Interviewer: The target is a GrpB family protein from Halieaceae, possibly just one domain: MIELYKIEDIQLQIDSTAEQLIARCTALLPDASIHHIGSSSIPGALTKGDVDILVVAEHNRYADARRSLDEVFSHNPDMAPEEGFTSYSGCHHGCDYGVQLVAQDDSKCGFLAFRQALVANSALLQEYNAIKRSAQSGSMEDYRAAKAAFVERILSQVTAWHGARAQPNDG

The starting design is a nanobody, numbered sequentially along its chain: QVQLVESGGGLVQAGGSLRLSCAASGSTSNIIEIGWYRQAPGKQRELVAAIFFGISTDYADSVKGRFTLSRDNAKNTVYLQMNSLKPEDTAVYYCNVAKGNSYWGQGTQVTVSS

Co-folded model of the target and the binder:
Amino acid sequence: MIELYKIEDIQLQIDSTAEQLIARCTALLPDASIHHIGSSSIPGALTKGDVDILVVAEHNRYADARRSLDEVFSHNPDMAPEEGFTSYSGCHHGCDYGVQLVAQDDSKCGFLAFRQALVANSALLQEYNAIKRSAQSGSMEDYRAAKAAFVERILSQVTAWHGARAQPNDG
Amino acid sequence: QVQLVESGGGLVQAGGSLRLSCAASGSTSNIIEIGWYRQAPGKQRELVAAIFFGISTDYADSVKGRFTLSRDNAKNTVYLQMNSLKPEDTAVYYCNVAKGNSYWGQGTQVTVSS
């Protein structure tokens, strides 16, 4: 089953790793948007204790960004590079991490919107944690289906809001 | 609204390689998750590998280091490169997309002989 921790139990390790990775990426890529993402970036979230850093480069800067990151980080052997996306992985003082380089693209930035919704709403976070706890005793297929449905529901609400571009009360 | 067509299965000797392909068509924007499951005779279907939000990968422990996901977004195709195949990898492999509903391919048979 999935081993999960409350972020508060391992906060110092997560913070140290995230700070180091963000500092390195910022120094290499001052024009990129750099974000701590995933469950370890959400206060109160159940997490595996790994750190993920999202690096968003404009399309015309992606190739240069990749060359810079290639010199510092190792490619993730579990994820082949694709057009506009390169995954890196490593370990910092026992903390597994990923660095995810993306060309700016609404579909890959959905992870940022999802994170923001959970940070802003504790009831949504509790629901998400409940789904994760069910994975400890249930099937992986059911867990992943529930997770994907939850994520889609959250993103639908955000997309409808931004896509409408209208006053909030248009309803 | 998403149609999935799998290919690349077959018979291979242990230690060999295969590459599975899953071509997606229809409403393929904003996919939350895409990946591969497998089902061996008499067993429950299990996750093999998946990409969440296009950036976060998860692999079954039994395939880590041997199987690799990749995508060709221009062709709306996801691949599963399977190396160092073992007889226990024998199963029907299914492509899965989560977008509103869960969509499944027809499955492709992989048989690994010892």

How does it sit?

Designer: Every structure and outcome here is computed, not measured. The binder's Glu33 and Asp58 form salt bridges with the target's helical Arg144. In CDR1, Ile32 rests against target Ala148, Val151 and Glu152. In CDR2, Phe52, Phe53 and Ile55 gather around target Phe111, while framework Arg45 and Arg71 pair with target Glu141 and Glu82.

Interviewer: Can I order the CDR2 swap Asp58Val without losing binding?

Designer: No, predicted binding drops sharply. Valine cannot replace aspartate's salt bridge to target Arg144, which may be why no reliable pose emerges. The starting design remains the current lead.

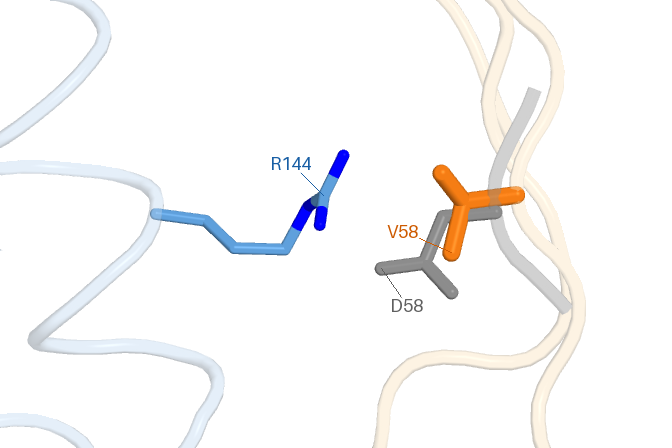
Asp58Val overlaid on the earlier pose near target Arg144, with the old side chain gray, the new one orange and target residues blue. Each close-up shows one of several predicted models, with close polar atoms joined by dashes; the text goes by what most predictions agree on, which may be fewer bonds.

Interviewer: How does Asn30Arg in CDR1 with Gly100Ala in CDR3 fare against the current lead?

Designer: Far better in the predictions, so both swaps carry forward. Asn30 has no stable contact, whereas arginine grazes target Glu152, Leu155 and Ser156. Ala100 trades glycine's backbone hydrogen bond to Glu152 for light contact with it and Ala149. Neighbouring binder Lys99 gains a backbone hydrogen bond to Ala149, perhaps securing the loop. Neither swap can be credited alone.

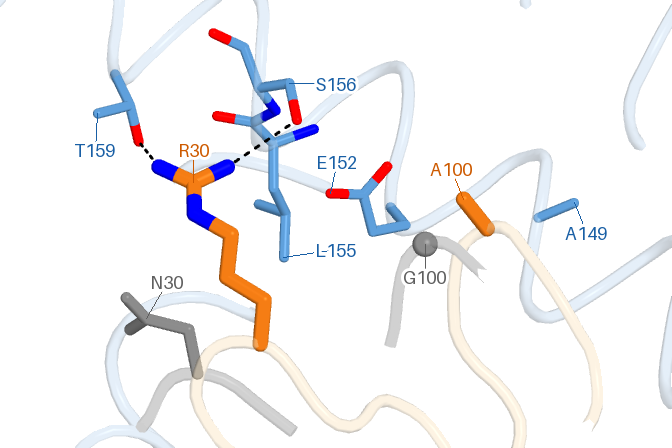
Asn30Arg and Gly100Ala near target Ala149, Glu152, Leu155 and Ser156.

Interviewer: Describe binding after the next step, Glu33Asp with Asp58Ser.

Designer: It is predicted to be far weaker, with no dependable pose. Both original acids pair with target Arg144. Aspartate is shorter than glutamate and serine is uncharged, so both bridges may suffer.

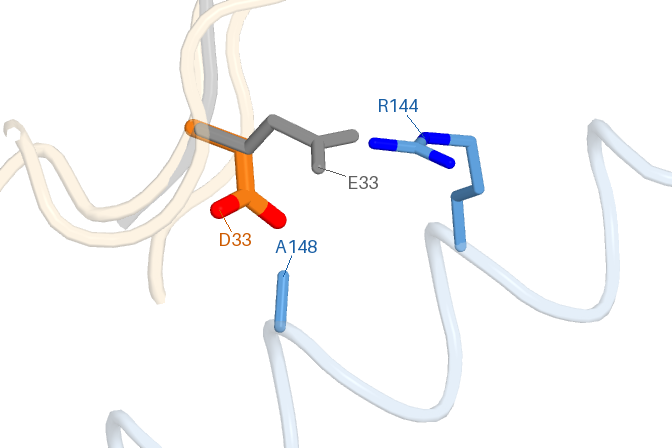
Glu33Asp overlaid on the earlier pose near target Arg144 and Ala148.

Interviewer: Any binding benefit from Glu33Pro?

Designer: None, it's a large predicted liability, and the pose becomes uncertain. Proline removes the charge facing target Arg144 and may also distort the binder's backbone.

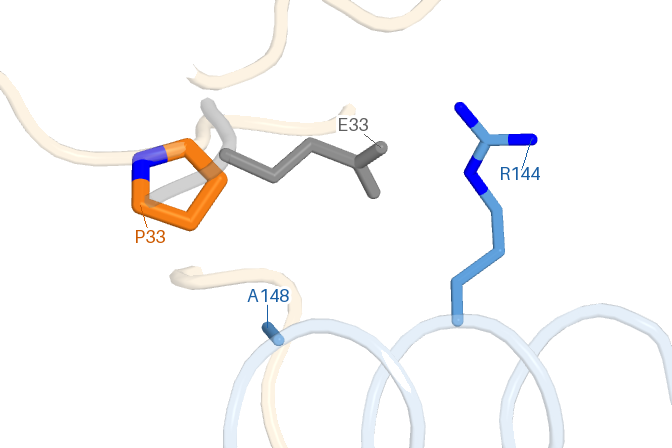
Glu33Pro overlaid on the earlier pose near target Arg144 and Ala148.

Interviewer: Predict how Ala50Asp with Ile55Glu, both in CDR2, affects complex formation.

Designer: It is predicted to be strongly disfavoured, with no convincing pose. Ala50 only brushes target Arg144, while Ile55 lies against Gln100, Lys108 and Phe111. Burying new charges probably costs more than those basic neighbours repay, though either swap could be responsible.

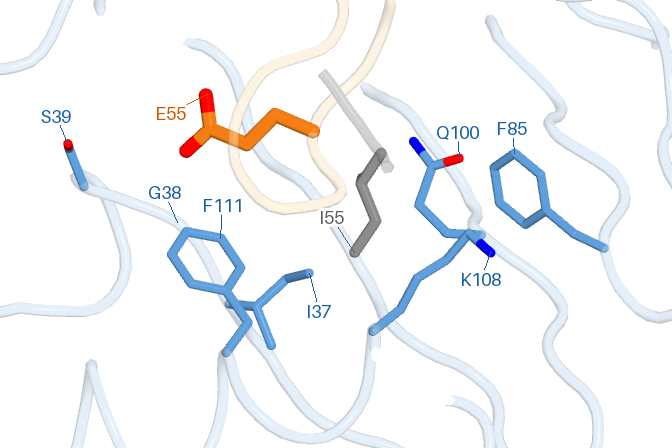
Ile55Glu overlaid on the earlier pose near target Phe85, Gln100, Lys108 and Phe111.

Interviewer: Does Ser56Leu, in CDR2, still hold onto the target as well?

Designer: Yes, and it's predicted to hold better, making it the current lead. Serine has no lasting contact, but leucine reaches the target's strand residues Ile37 and Asp52, plausibly filling unused space. Binder Thr57 also gains a hydrogen bond to target Asn76, and Asp58 a salt bridge to Lys48, although some packing elsewhere is lost.

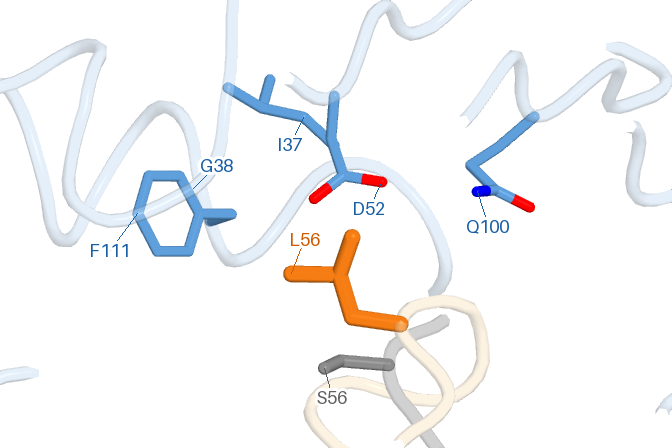
Ser56Leu near target Ile37, Gly38 and Asp52.

Interviewer: Can I order Ile32Phe without losing binding?

Designer: Yes, predicted binding holds about steady. The ring covers the same target Ala148, Val151 and Glu152 as isoleucine, so extra bulk seems tolerated but unrewarded. The current lead keeps Ile32.

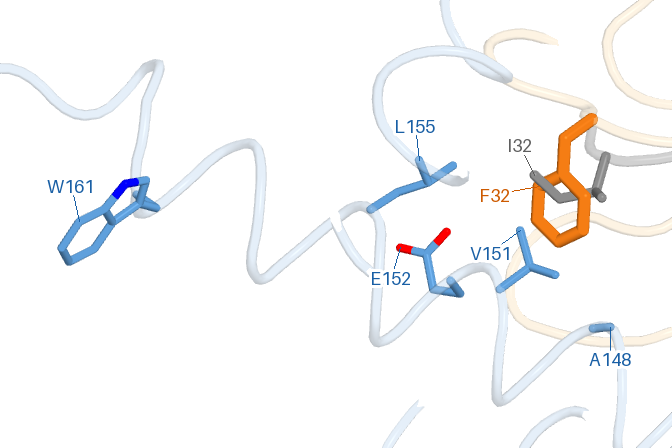
Ile32Phe near target Ala148, Val151 and Glu152.

Interviewer: How does Phe53Tyr with Asp58Glu fare?

Designer: Far worse, by prediction. Glu58 preserves the bridges to target Lys48 and Arg144. Tyr53 keeps Gly110, Phe111 and Leu155 but loses Phe114 and Val151. Its hydroxyl may suit this greasy patch poorly, though the longer acid could also contribute.

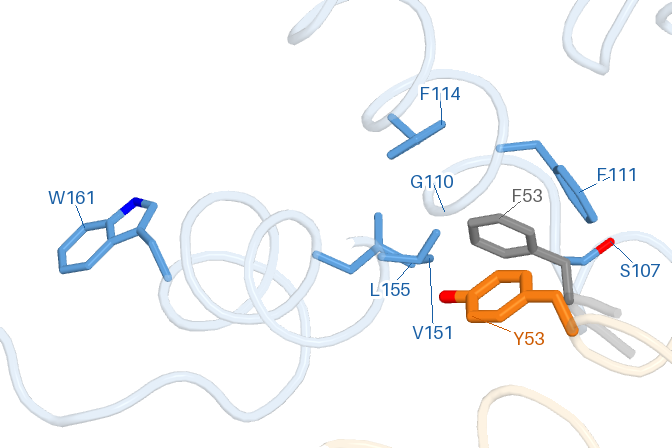
Phe53Tyr near target Phe111, Phe114, Val151 and Leu155.

Interviewer: Describe how Phe53Tyr with Ile55Val binds.

Designer: Far more weakly than the current lead, the predictions say, and without a trustworthy pose. Valine shortens the side chain lying against target Phe85 and Lys108. Tyrosine appears in both of these setbacks, which casts suspicion on it without isolating it.

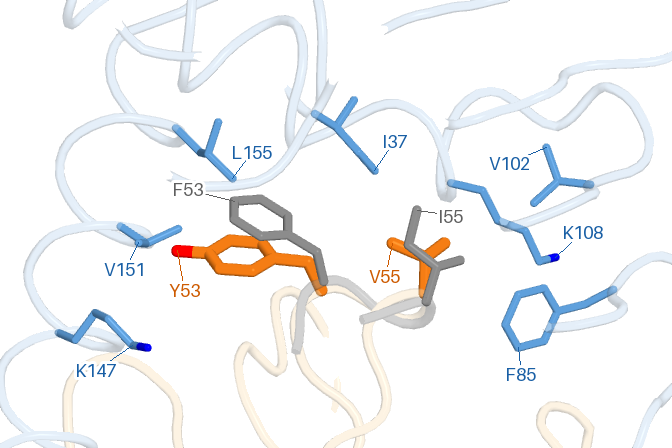
Phe53Tyr and Ile55Val overlaid on the earlier pose near target Phe85, Lys108, Val151 and Leu155.

Interviewer: Any benefit from Glu33Asp with Ile55Gly?

Designer: None, the pair is a severe predicted liability and finds no settled pose. Aspartate may fall short of target Arg144, and glycine has no side chain to offer Phe85 and Lys108.

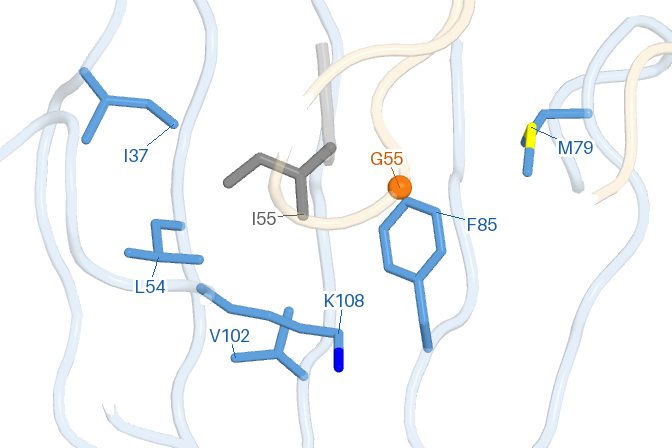
Ile55Gly overlaid on the earlier pose near target Met79, Phe85 and Lys108.

Interviewer: Predict the effect of Ile55Gly alone on complex formation.

Designer: It is strongly disfavoured in the model, again without a reliable pose. Losing isoleucine's packing on target Phe85 and Lys108, perhaps with added loop flexibility, seems sufficient. The previous step therefore says little about Glu33Asp.

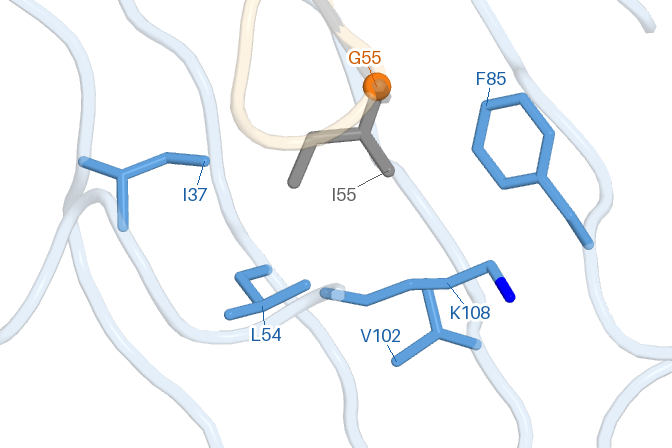
Ile55Gly overlaid on the earlier pose near target Phe85, Val102 and Lys108.

Interviewer: Does Ile32Leu with Leu56Gln hold on as well as the current lead?

Designer: No, its predicted hold is far weaker. Leu32 keeps isoleucine's partners. Gln56 hydrogen-bonds to target Asp52 and touches Phe111 but leaves Ile37, and the binder's Thr57 and Asp58 lose their links to Asn76 and Lys48. That suggests position 56 prefers nonpolar packing, though the swaps aren't separated.

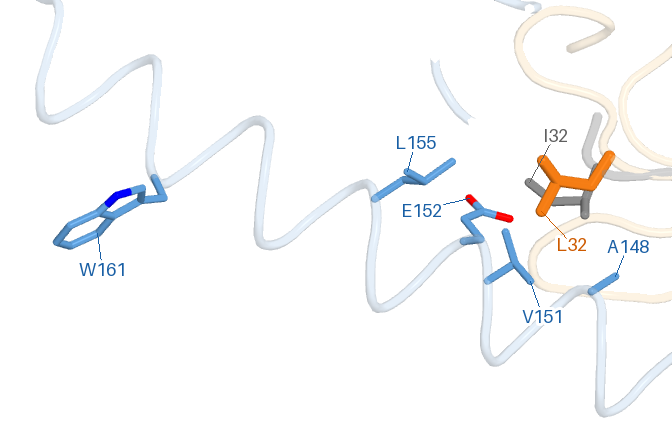
Ile32Leu near target Ala148, Val151 and Glu152.

Interviewer: Can I order Ser102Met, in CDR3, without losing binding?

Designer: Yes, binding is expected to stay about level. Methionine settles against target Ala145, which serine only skims, but that contact apparently adds little. The current lead is unchanged.

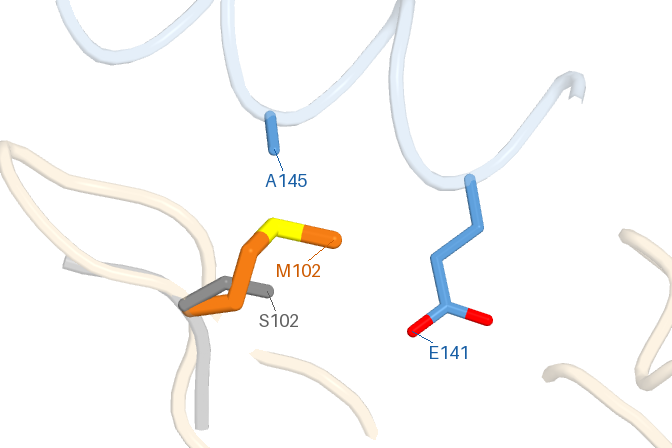
Ser102Met near target Glu141 and Ala145.

Interviewer: How does Ile32Ala with Thr57Leu fare?

Designer: Far worse in the predictions, and the pose moves. Ala32 loses target Ala148, Val151 and Glu152, while Leu57 loses threonine's hydrogen bond to Asn76 and packing on Met79. Either loss might unseat the binder.

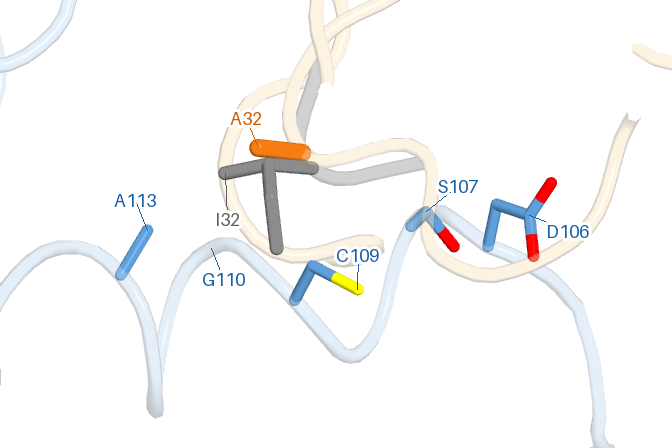
Ile32Ala, with the old binder overlaid on the new pose, near target Ser107, Cys109 and Gly110.

Interviewer: Describe how Phe53Leu binds.

Designer: About as well as the current lead, by prediction, so Phe53 stays. Leucine retains only target Phe111 and Val151, while binder Phe52 and Ile55 pick up Phe111, perhaps compensating. Nonpolar character may matter more here than a ring.

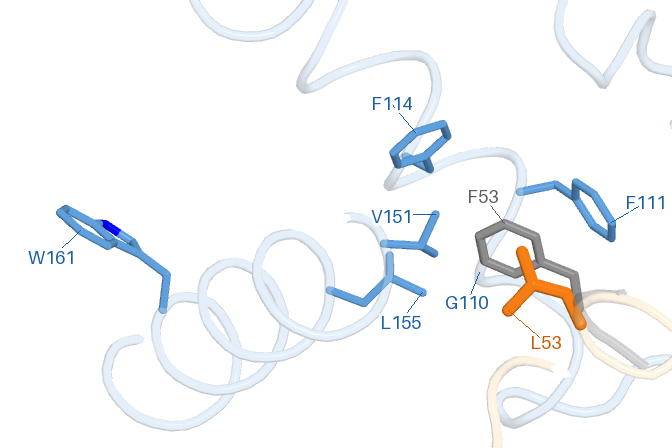
Phe53Leu near target Phe111, Phe114, Val151 and Leu155.

Interviewer: Any benefit from Glu33Trp?

Designer: None, it's a major predicted liability. Tryptophan lies against target Arg144 but cannot form glutamate's salt bridge, and binder Asp58 loses Lys48. Packing apparently cannot substitute for that charge.

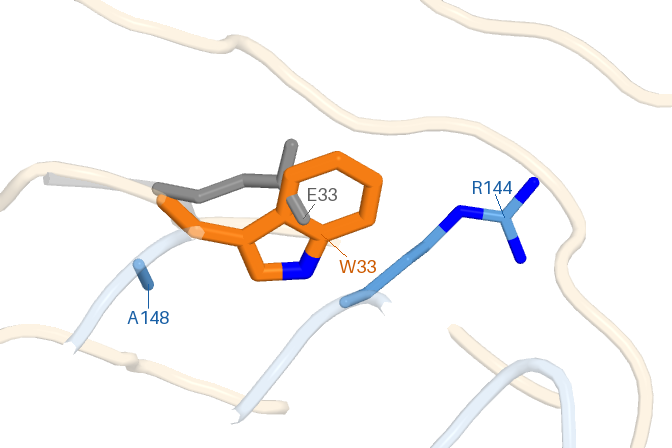
Glu33Trp near target Arg144 and Ala148.

Interviewer: Which design comes out best overall?

Designer: The one carrying Asn30Arg, Gly100Ala and Ser56Leu. Its predicted binding is far better than the start's, with a confidently modelled interface in which Arg30 hydrogen-bonds to the backbone of target Ala166.

Its sequence is: QVQLVESGGGLVQAGGSLRLSCAASGSTSRIIEIGWYRQAPGKQRELVAAIFFGILTDYADSVKGRFTLSRDNAKNTVYLQMNSLKPEDTAVYYCNVAKANSYWGQGTQVTVSS

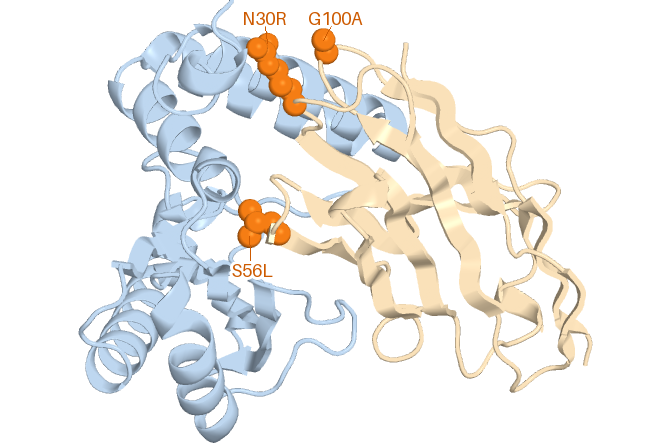
The final complex, with the target pale blue, the binder pale orange and side chains that differ from the start as orange spheres.

Interviewer: What does this target want from a binder?

Designer: The predictions favour acids facing target Arg144, specifically Glu33 and Asp58. They also favour nonpolar binder side chains: Ile55 against Phe85 and Lys108, Leu56 against Ile37, phenylalanine or leucine at 53 against Phe111, and isoleucine or phenylalanine at 32 against Val151. Keep Arg30 and Ala100 together, since their predicted benefit comes as a pair. Avoid neutralising either acid or stripping away the side chain at 55. On weaker evidence from combined swaps, avoid polar groups at 53, 55 and 56, shrinking Ile32, or giving up Thr57's hydrogen bond.